A protein surface that sets exposed aromatic rings among lysines, arginines and glutamates poses two chemical problems at once: a binder must cover the rings with nonpolar groups without burying an unpaired charge. Such a site, mostly helical with flanking loops, lay on a GIY-YIG nuclease family protein from Eubacteriales, and the binder was a nanobody. Every structure and binding outcome described here came from computation, not experiment.

Target sequence: MTERQKQLRDAYKAMKPPMGVYIFECLPTGKAYLGAAQDLRGRMNGTRFKLESGFYPCKSLLADWKQYGSEQFRIEVLETLAYDEKDEARTDYREDLEALRDLIAERYPEHEFLRT

Starting nanobody: QVQLQESGGGLVQAGGSLRLSCAASGRTSGIIPMGWFRQAPGKEREFVAAINWAGGNTKYVDSVKGRFTISRDNSKNTVYLEMNSLKPEDTAVYYCGAIGRGEGSADPDDMKDYWGQGTQVTVSS

The predicted pose of the binder on its target:
């Protein structure tokens, strides 16, 4: 494999998926489960898989999921966070994502944070 | 470190049957549940079925109950989806998934999800 071929493959693998804040809202109770992720689609799909399998660290969310079922949840991206254009080498946005999540949480009087 | 390879997709007439397979390879010792999701064109990926390590706990989305059966052969690290009485609305790319512990992690809640590349199932009317 040439150095150019490796560089093109590595650049493709380093694609910058949309990142931001998402919600799993239990509509019957009004409780909002808020998360932040650097890969929103991946995190939301993985969370649904774990919940459907009965296997998720947030026990409150798992209990609501079992009691009400997935159709009683609003599952959405609430806000995206733009990547830092001035520092293209930056790979860790955890603090920015958690700050955005905390700001959004002010809109949800009953909420619980999911792991980032 | 876990690779998932689906097979068994194809074209089938409504009312027909297919059997999907998903073989797990790599460092598979920490995998606990395995399952299937599907994604129809223009739709979000949706849960289909899951099975735990022991094979005793299964779960299905309501639309496939009684028609689909998930099973697991731990000696082959393989999960199967037996699909019967297929309908055009079952047409989708079917993705195998697995959940396992992160390698080298001391955190018992550090669970990683792994996905296959998908296999196409097309049910003609």
């Amino acid at each position: 494999m040439t150095e150019r071929q490796k560089q093109l493959r590595d650049a493709y693998k380093a694609m910058k998926p949309p990142m931001g804040v998402y919600i799993f809202e239990c509509l019957p109770t009004g409780k909002a489960y808020l998360g932040a992720a650097q890969d929103l689609r991946g995190r939301m799909n993985g969370t649904r898989f774990k919940l459907e399998s009965g296997f998720y660290p947030c026990k409150s969310l798992l209990a609501d999921w079992k009691q009400y079922g997935s159709e009683q949840f609003r599952i959405e991206v609430l806000e995206t966070l733009a990547y830092d254009e001035k520092d293209e080498a930056r790979t860790d946005y955890r603090e920015d994502l958690e700050a955005l999540r905390d700001l959004i949480a002010e809109r949800y009087p009953e909420h619980e944070f999911l792991r980032t | 470190q876990v690779q998932l390879q689906e097979s068994g997709g194809g074209l089938v007439q409504a009312g027909g049957s297919l059997r999907l397979s998903c073989a797990a390879s790599g460092r598979t010792s920490g995998i606990i549940p395995m399952g299937w999701f599907r994604q129809a064109p223009g739709k979000e990926r949706e849960f289909v079925a899951a099975i735990n390590w022991a094979g005793g706990n299964t779960k299905y989305v309501d639309s496939v109950k009684g028609r689909f059966t998930i099973s697991r052969d731990n000696s082959k690290n393989t999960v199967y989806l037996e699909m019967n009485s297929l309908k055009p609305e079952d047409t989708a790319v079917y993705y195998c998934g697995a959940i396992g512990r992160g390698e080298g992690s001391a955190d018992p809640d550090d669970m990683k999800d792994y996905w296959g590349q998908g296999t196409q199932v097309t049910v003609s009317s």

Numbering runs sequentially along each chain, not by an antibody scheme, and all replacements belong to the binder. At the outset, binder F37, I99 and W115 lay against target F49, while binder I32 and P33 covered target F55. Binder E44, K59, D107 and D113 formed salt bridges with target R41, E52, R115 and K50, respectively. Each mutant was built on the incumbent, the best design so far, and compared with it.

With I32→F, D107→V and D109→N, the first mutant was predicted to come out far behind the incumbent. In CDR1, I32 had touched target F55; in CDR3, D107 had paired with target R115 and D109 had rested on target P57. Removing two negative charges beside a basic surface may have been costly, but the mutant could not be placed reliably, so its contacts were unknown.

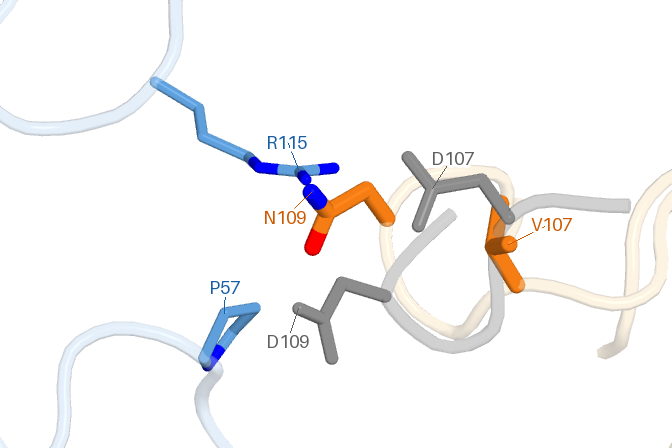
D109→N and D107→V near target P57 and R115, overlaid on the earlier pose, with old side chains gray, new ones orange and target residues blue. Only one of the repeated predictions is pictured each time, with dashes for its possible hydrogen bonds; the text goes by what most predictions agree on, which may be fewer bonds.

Binding was modelled for I32→L, D109→E and K112→R, which together hurt it. Each replacement preserved chemical class while altering shape or reach, and binder K112 had made no lasting contact. The docking was too uncertain to show what became of the contacts with target F55 and P57.

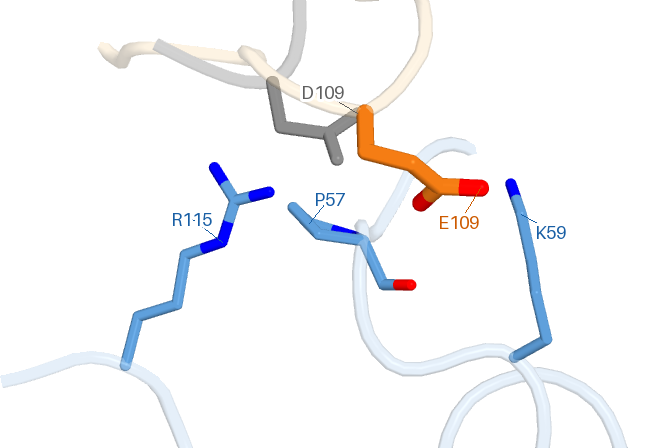
D109→E with target P57, K59 and R115.

In the mutant with D109→E and D113→E, the computed association was far weaker than the incumbent's. Both CDR3 acids kept their charge but gained a methylene group. That could have displaced them from target P57 and K50, although no trustworthy complex emerged to confirm it.

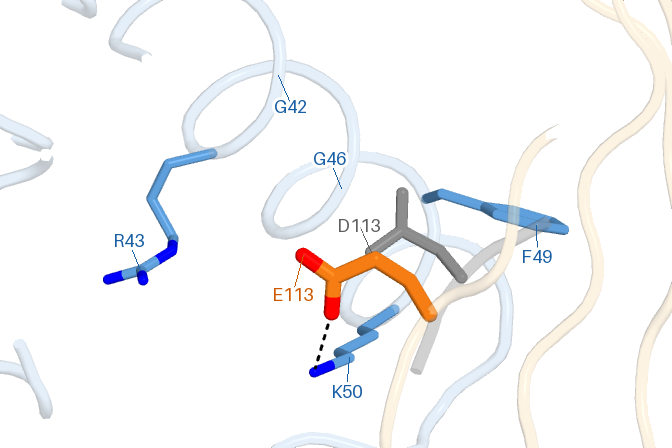
D113→E with target G46, F49 and K50.

When the binder carried G97→Q, D109→E and D113→W, its predicted affinity fell steeply. G97, at the base of CDR3, had only grazed target F49, and tryptophan could not reproduce the salt bridge from D113 to target K50. Crowding and lost charge were both plausible causes, but the binding geometry remained unresolved.

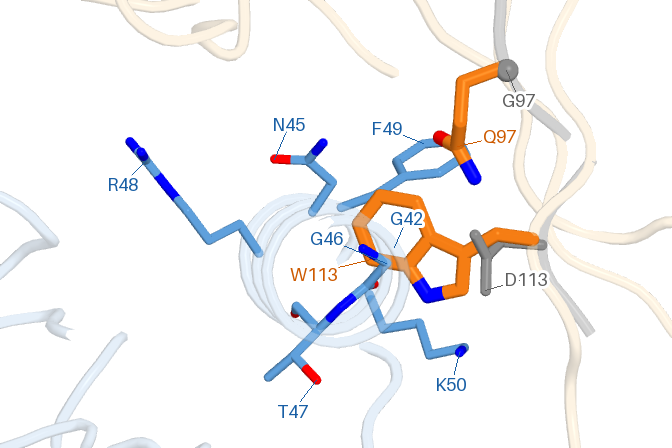
D113→W and G97→Q, overlaid on the earlier pose near target G46, F49 and K50.

Introduced together, G97→Y, D109→N and D113→N severely compromised the expected affinity. Asparagine resembles aspartate in size but lacks the charge that had paired binder D113 with target K50, while tyrosine added a ring where glycine had no side chain. Without a dependable model, the effects could not be separated.

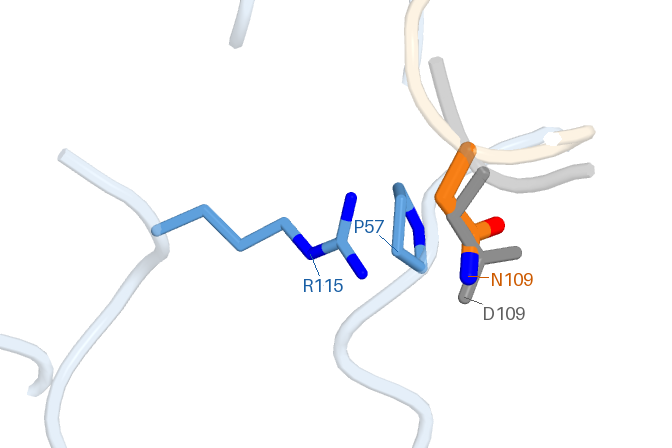
D109→N, overlaid on the earlier pose beside target P57 and R115.

Tested with I32→S, A50→T and G97→T, the binder was predicted to trail the incumbent. Serine offered less nonpolar surface to target F55, and the threonines put branched, polar groups where A50 of CDR2 had brushed target S53 and G97 had brushed target F49. These were possible liabilities only, since the mutant's placement was doubtful.

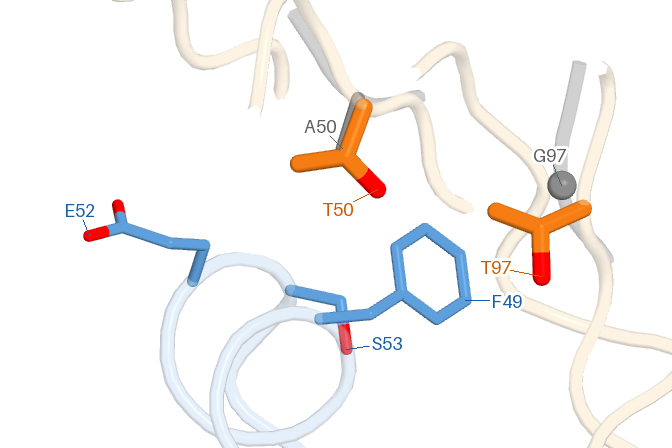
A50→T and G97→T with target F49, E52 and S53.

Binding was computed for I32→L, I99→L and P108→L, which together helped it greatly. In CDR3, L99 preserved the packing against target F49 and K50, and L108 reached target F55, which the proline had not steadily touched. Binder L32 drew away from that ring. Binder D109 gained a salt bridge to target K59, while D107 lost its bridge to target R115. Covering the ring with a leucine from CDR3 may have contributed, though no replacement was tested alone. All three were carried forward in the new incumbent.

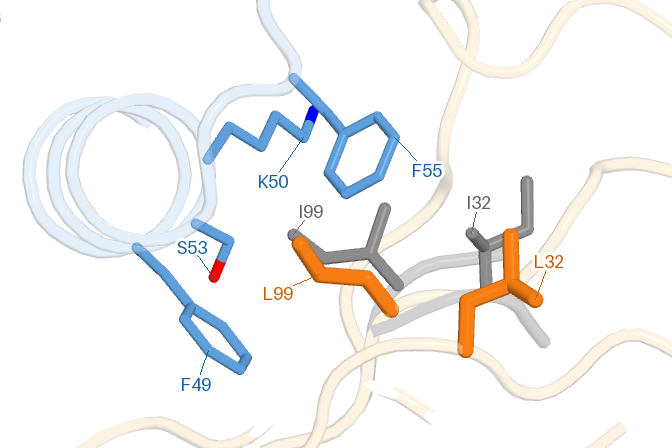
I99→L and I32→L with target F49, K50, S53 and F55.

In the mutant bearing P33→L and W53→V, the modelled interaction was much weaker than the incumbent's. Binder P33 had fitted against target S53 and F55, whereas binder W53, in CDR2, had no regular partner. Leucine may have been too large for the proline's space, or the tryptophan may have supported its loop; no credible pose was available to decide.

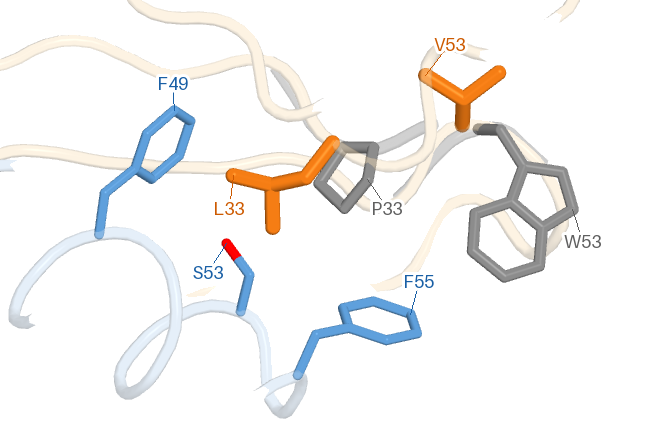
P33→L and W53→V, overlaid on the earlier pose near target F49, S53 and F55.

With D109→E alone, predicted affinity dropped sharply. The glutamate kept the salt bridge to target K59 and packed against that lysine, but gave up the aspartate's contact with target P57. Elsewhere, binder D113 gained packing on target K50 and binder F37 lost target R48. Charge was evidently not enough: the shorter acid seemed to hold the lysine while staying seated on the proline. This replacement may also have burdened the earlier mutants that contained it.

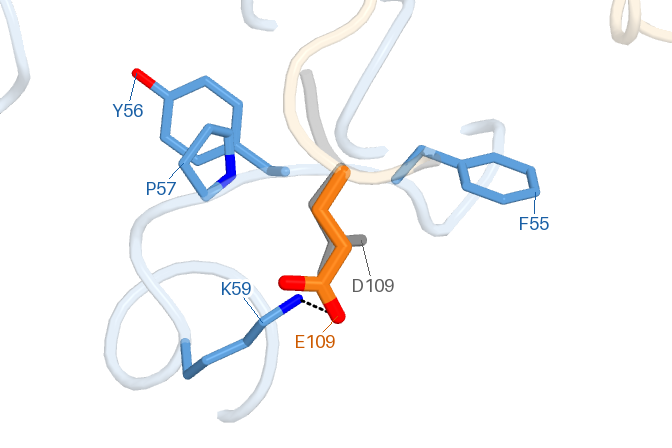
D109→E with target F55, Y56, P57 and K59.

Introduced by itself, G100→V badly compromised the computed affinity. This CDR3 glycine had no steady target contact and the mutant had no reliable pose, so contacts did not explain the loss. Glycine permits backbone angles that valine disfavors, and the loop may have needed that freedom.

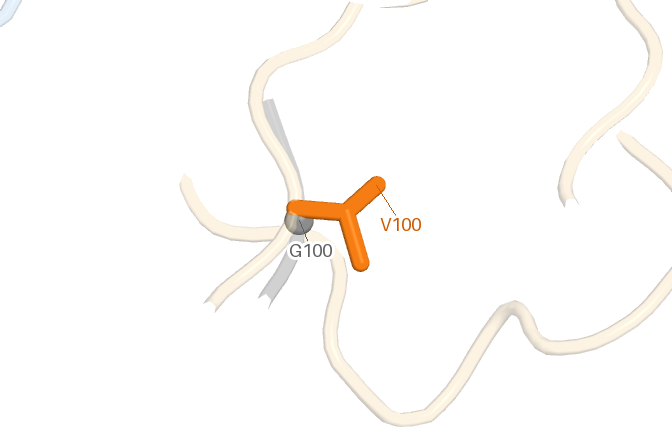
G100→V, overlaid on the earlier pose, with no target residue close enough to be drawn.

The mutant with M34→I and D113→Q was expected to finish far behind the incumbent. M34, in CDR1, had lightly touched target F49; D113 had lain against target G46 while pairing with target K50. Neutral glutamine could not retain that ionic bond, a possible cause that the uncertain model could not verify.

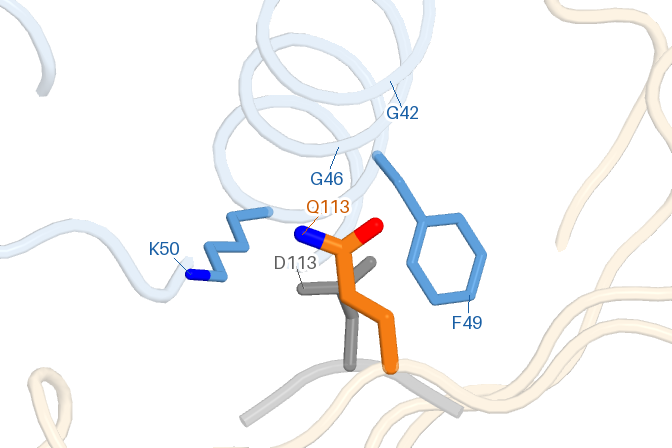
D113→Q with target G42, G46, F49 and K50.

Binding was modelled for P33→I and D113→N, which hurt it severely. Isoleucine brought a bulkier, branched side chain to the position facing target S53 and F55, and asparagine removed the charge facing target K50. Either might have been responsible, as the new contacts could not be established.

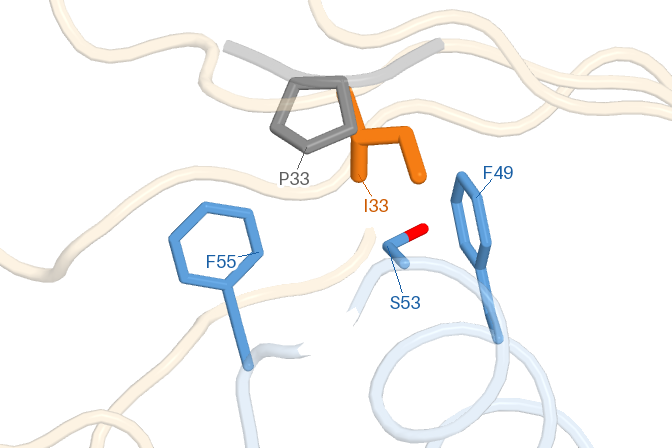
P33→I, overlaid on the earlier pose beside target F49, S53 and F55.

In the mutant combining P33→L, A98→P and D113→E, the predicted bond with the target was far weaker. Besides enlarging the side chains facing target F55 and K50, it constrained the CDR3 backbone where A98 had skimmed target F49. Again the complex was too poorly defined to assign a cause.

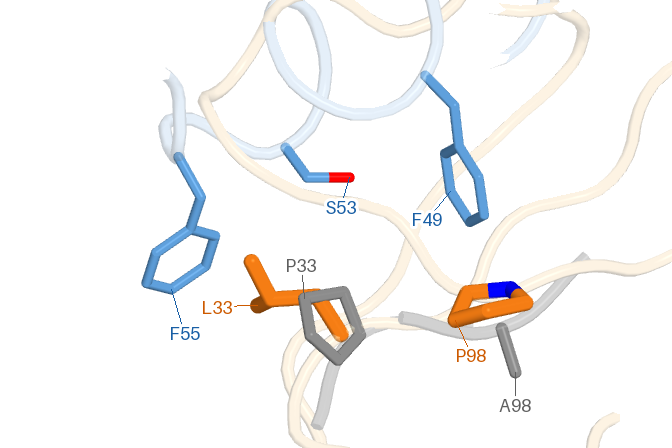
P33→L and A98→P, overlaid on the earlier pose near target F49, S53 and F55.

When the binder carried P33→A and G102→R, its predicted affinity rose. Alanine only grazed target F49, S53 and F55, and R102 in CDR3, like the glycine before it, found no steady partner. However, binder N52 now hydrogen-bonded to the backbone of target S53 and packed on target F55, and binder M111 packed on target K50. A smaller residue at position 33 may have let CDR2 approach, consistent with the losses of mutants bearing leucine or isoleucine there, although an effect of the arginine could not be excluded. Both replacements entered the incumbent.

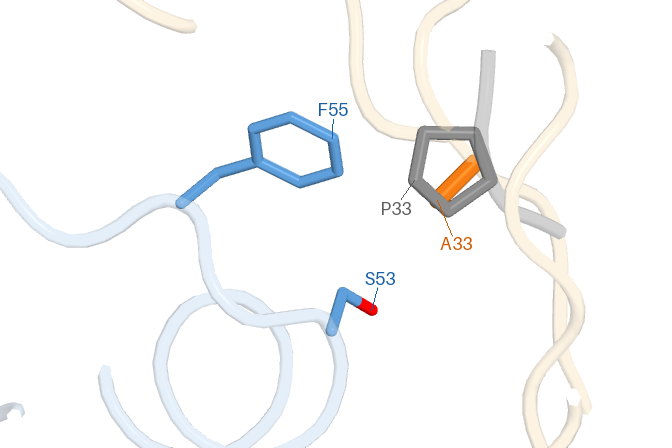
P33→A with target S53 and F55.

Introduced alone, M111→V improved the modelled affinity and was retained. The CDR3 methionine had packed against target K50 and F55; valine gave up that packing and made a backbone hydrogen bond to K50, as the starting design had. Binder N52 also left target F55. The contacts did not clearly explain the gain, though a compact, branched residue may have steadied the loop.

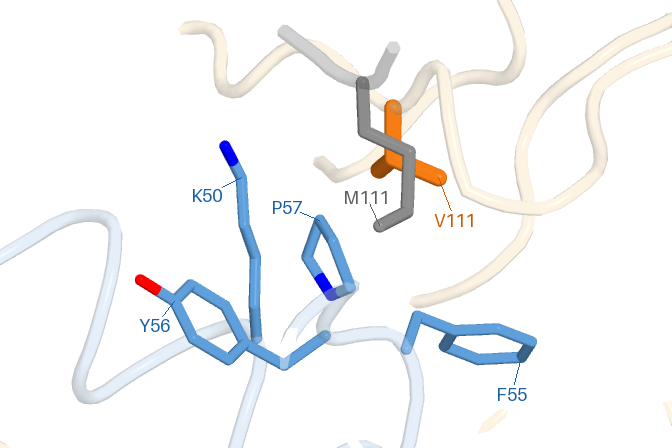
M111→V with target K50, F55, Y56 and P57.

This mutant was the best overall, with a confidently modelled interface and predicted binding far better than the start. It carried I32→L, P33→A, I99→L, G102→R, P108→L and M111→V.

Final nanobody: QVQLQESGGGLVQAGGSLRLSCAASGRTSGILAMGWFRQAPGKEREFVAAINWAGGNTKYVDSVKGRFTISRDNSKNTVYLEMNSLKPEDTAVYYCGALGRREGSADLDDVKDYWGQGTQVTVSS

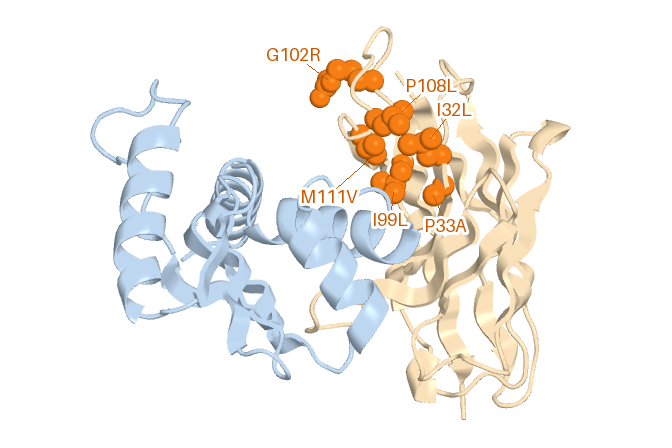
The final complex, with the target pale blue, the binder pale orange and side chains that differ from the start as orange spheres.

For this target, the predictions favored a nonpolar core bordered by well-fitted acids. Binder F37, L99 and W115 covered target F49, and binder F47 lay against target R48 and E52. Target F55 was met by leucine, from binder position 108 when that replacement arrived and from position 32 in the final model. Binder N52 and V111 supplied hydrogen bonds involving backbone, to target S53 and K50. Around them, binder E44, D109 and D113 paired with target R41, K59 and K50, although binder D62 remained near the like charge of target E71.

The predictions also favored compact side chains: aspartate at binder position 109, glycine at 100, valine at 111 and probably alanine at 33. Lengthening D109 or replacing G100 with valine was unfavorable even alone. Bulk at positions 33 or 97 and any departure from D113 appeared only in losing combinations, making them changes to avoid on less direct evidence.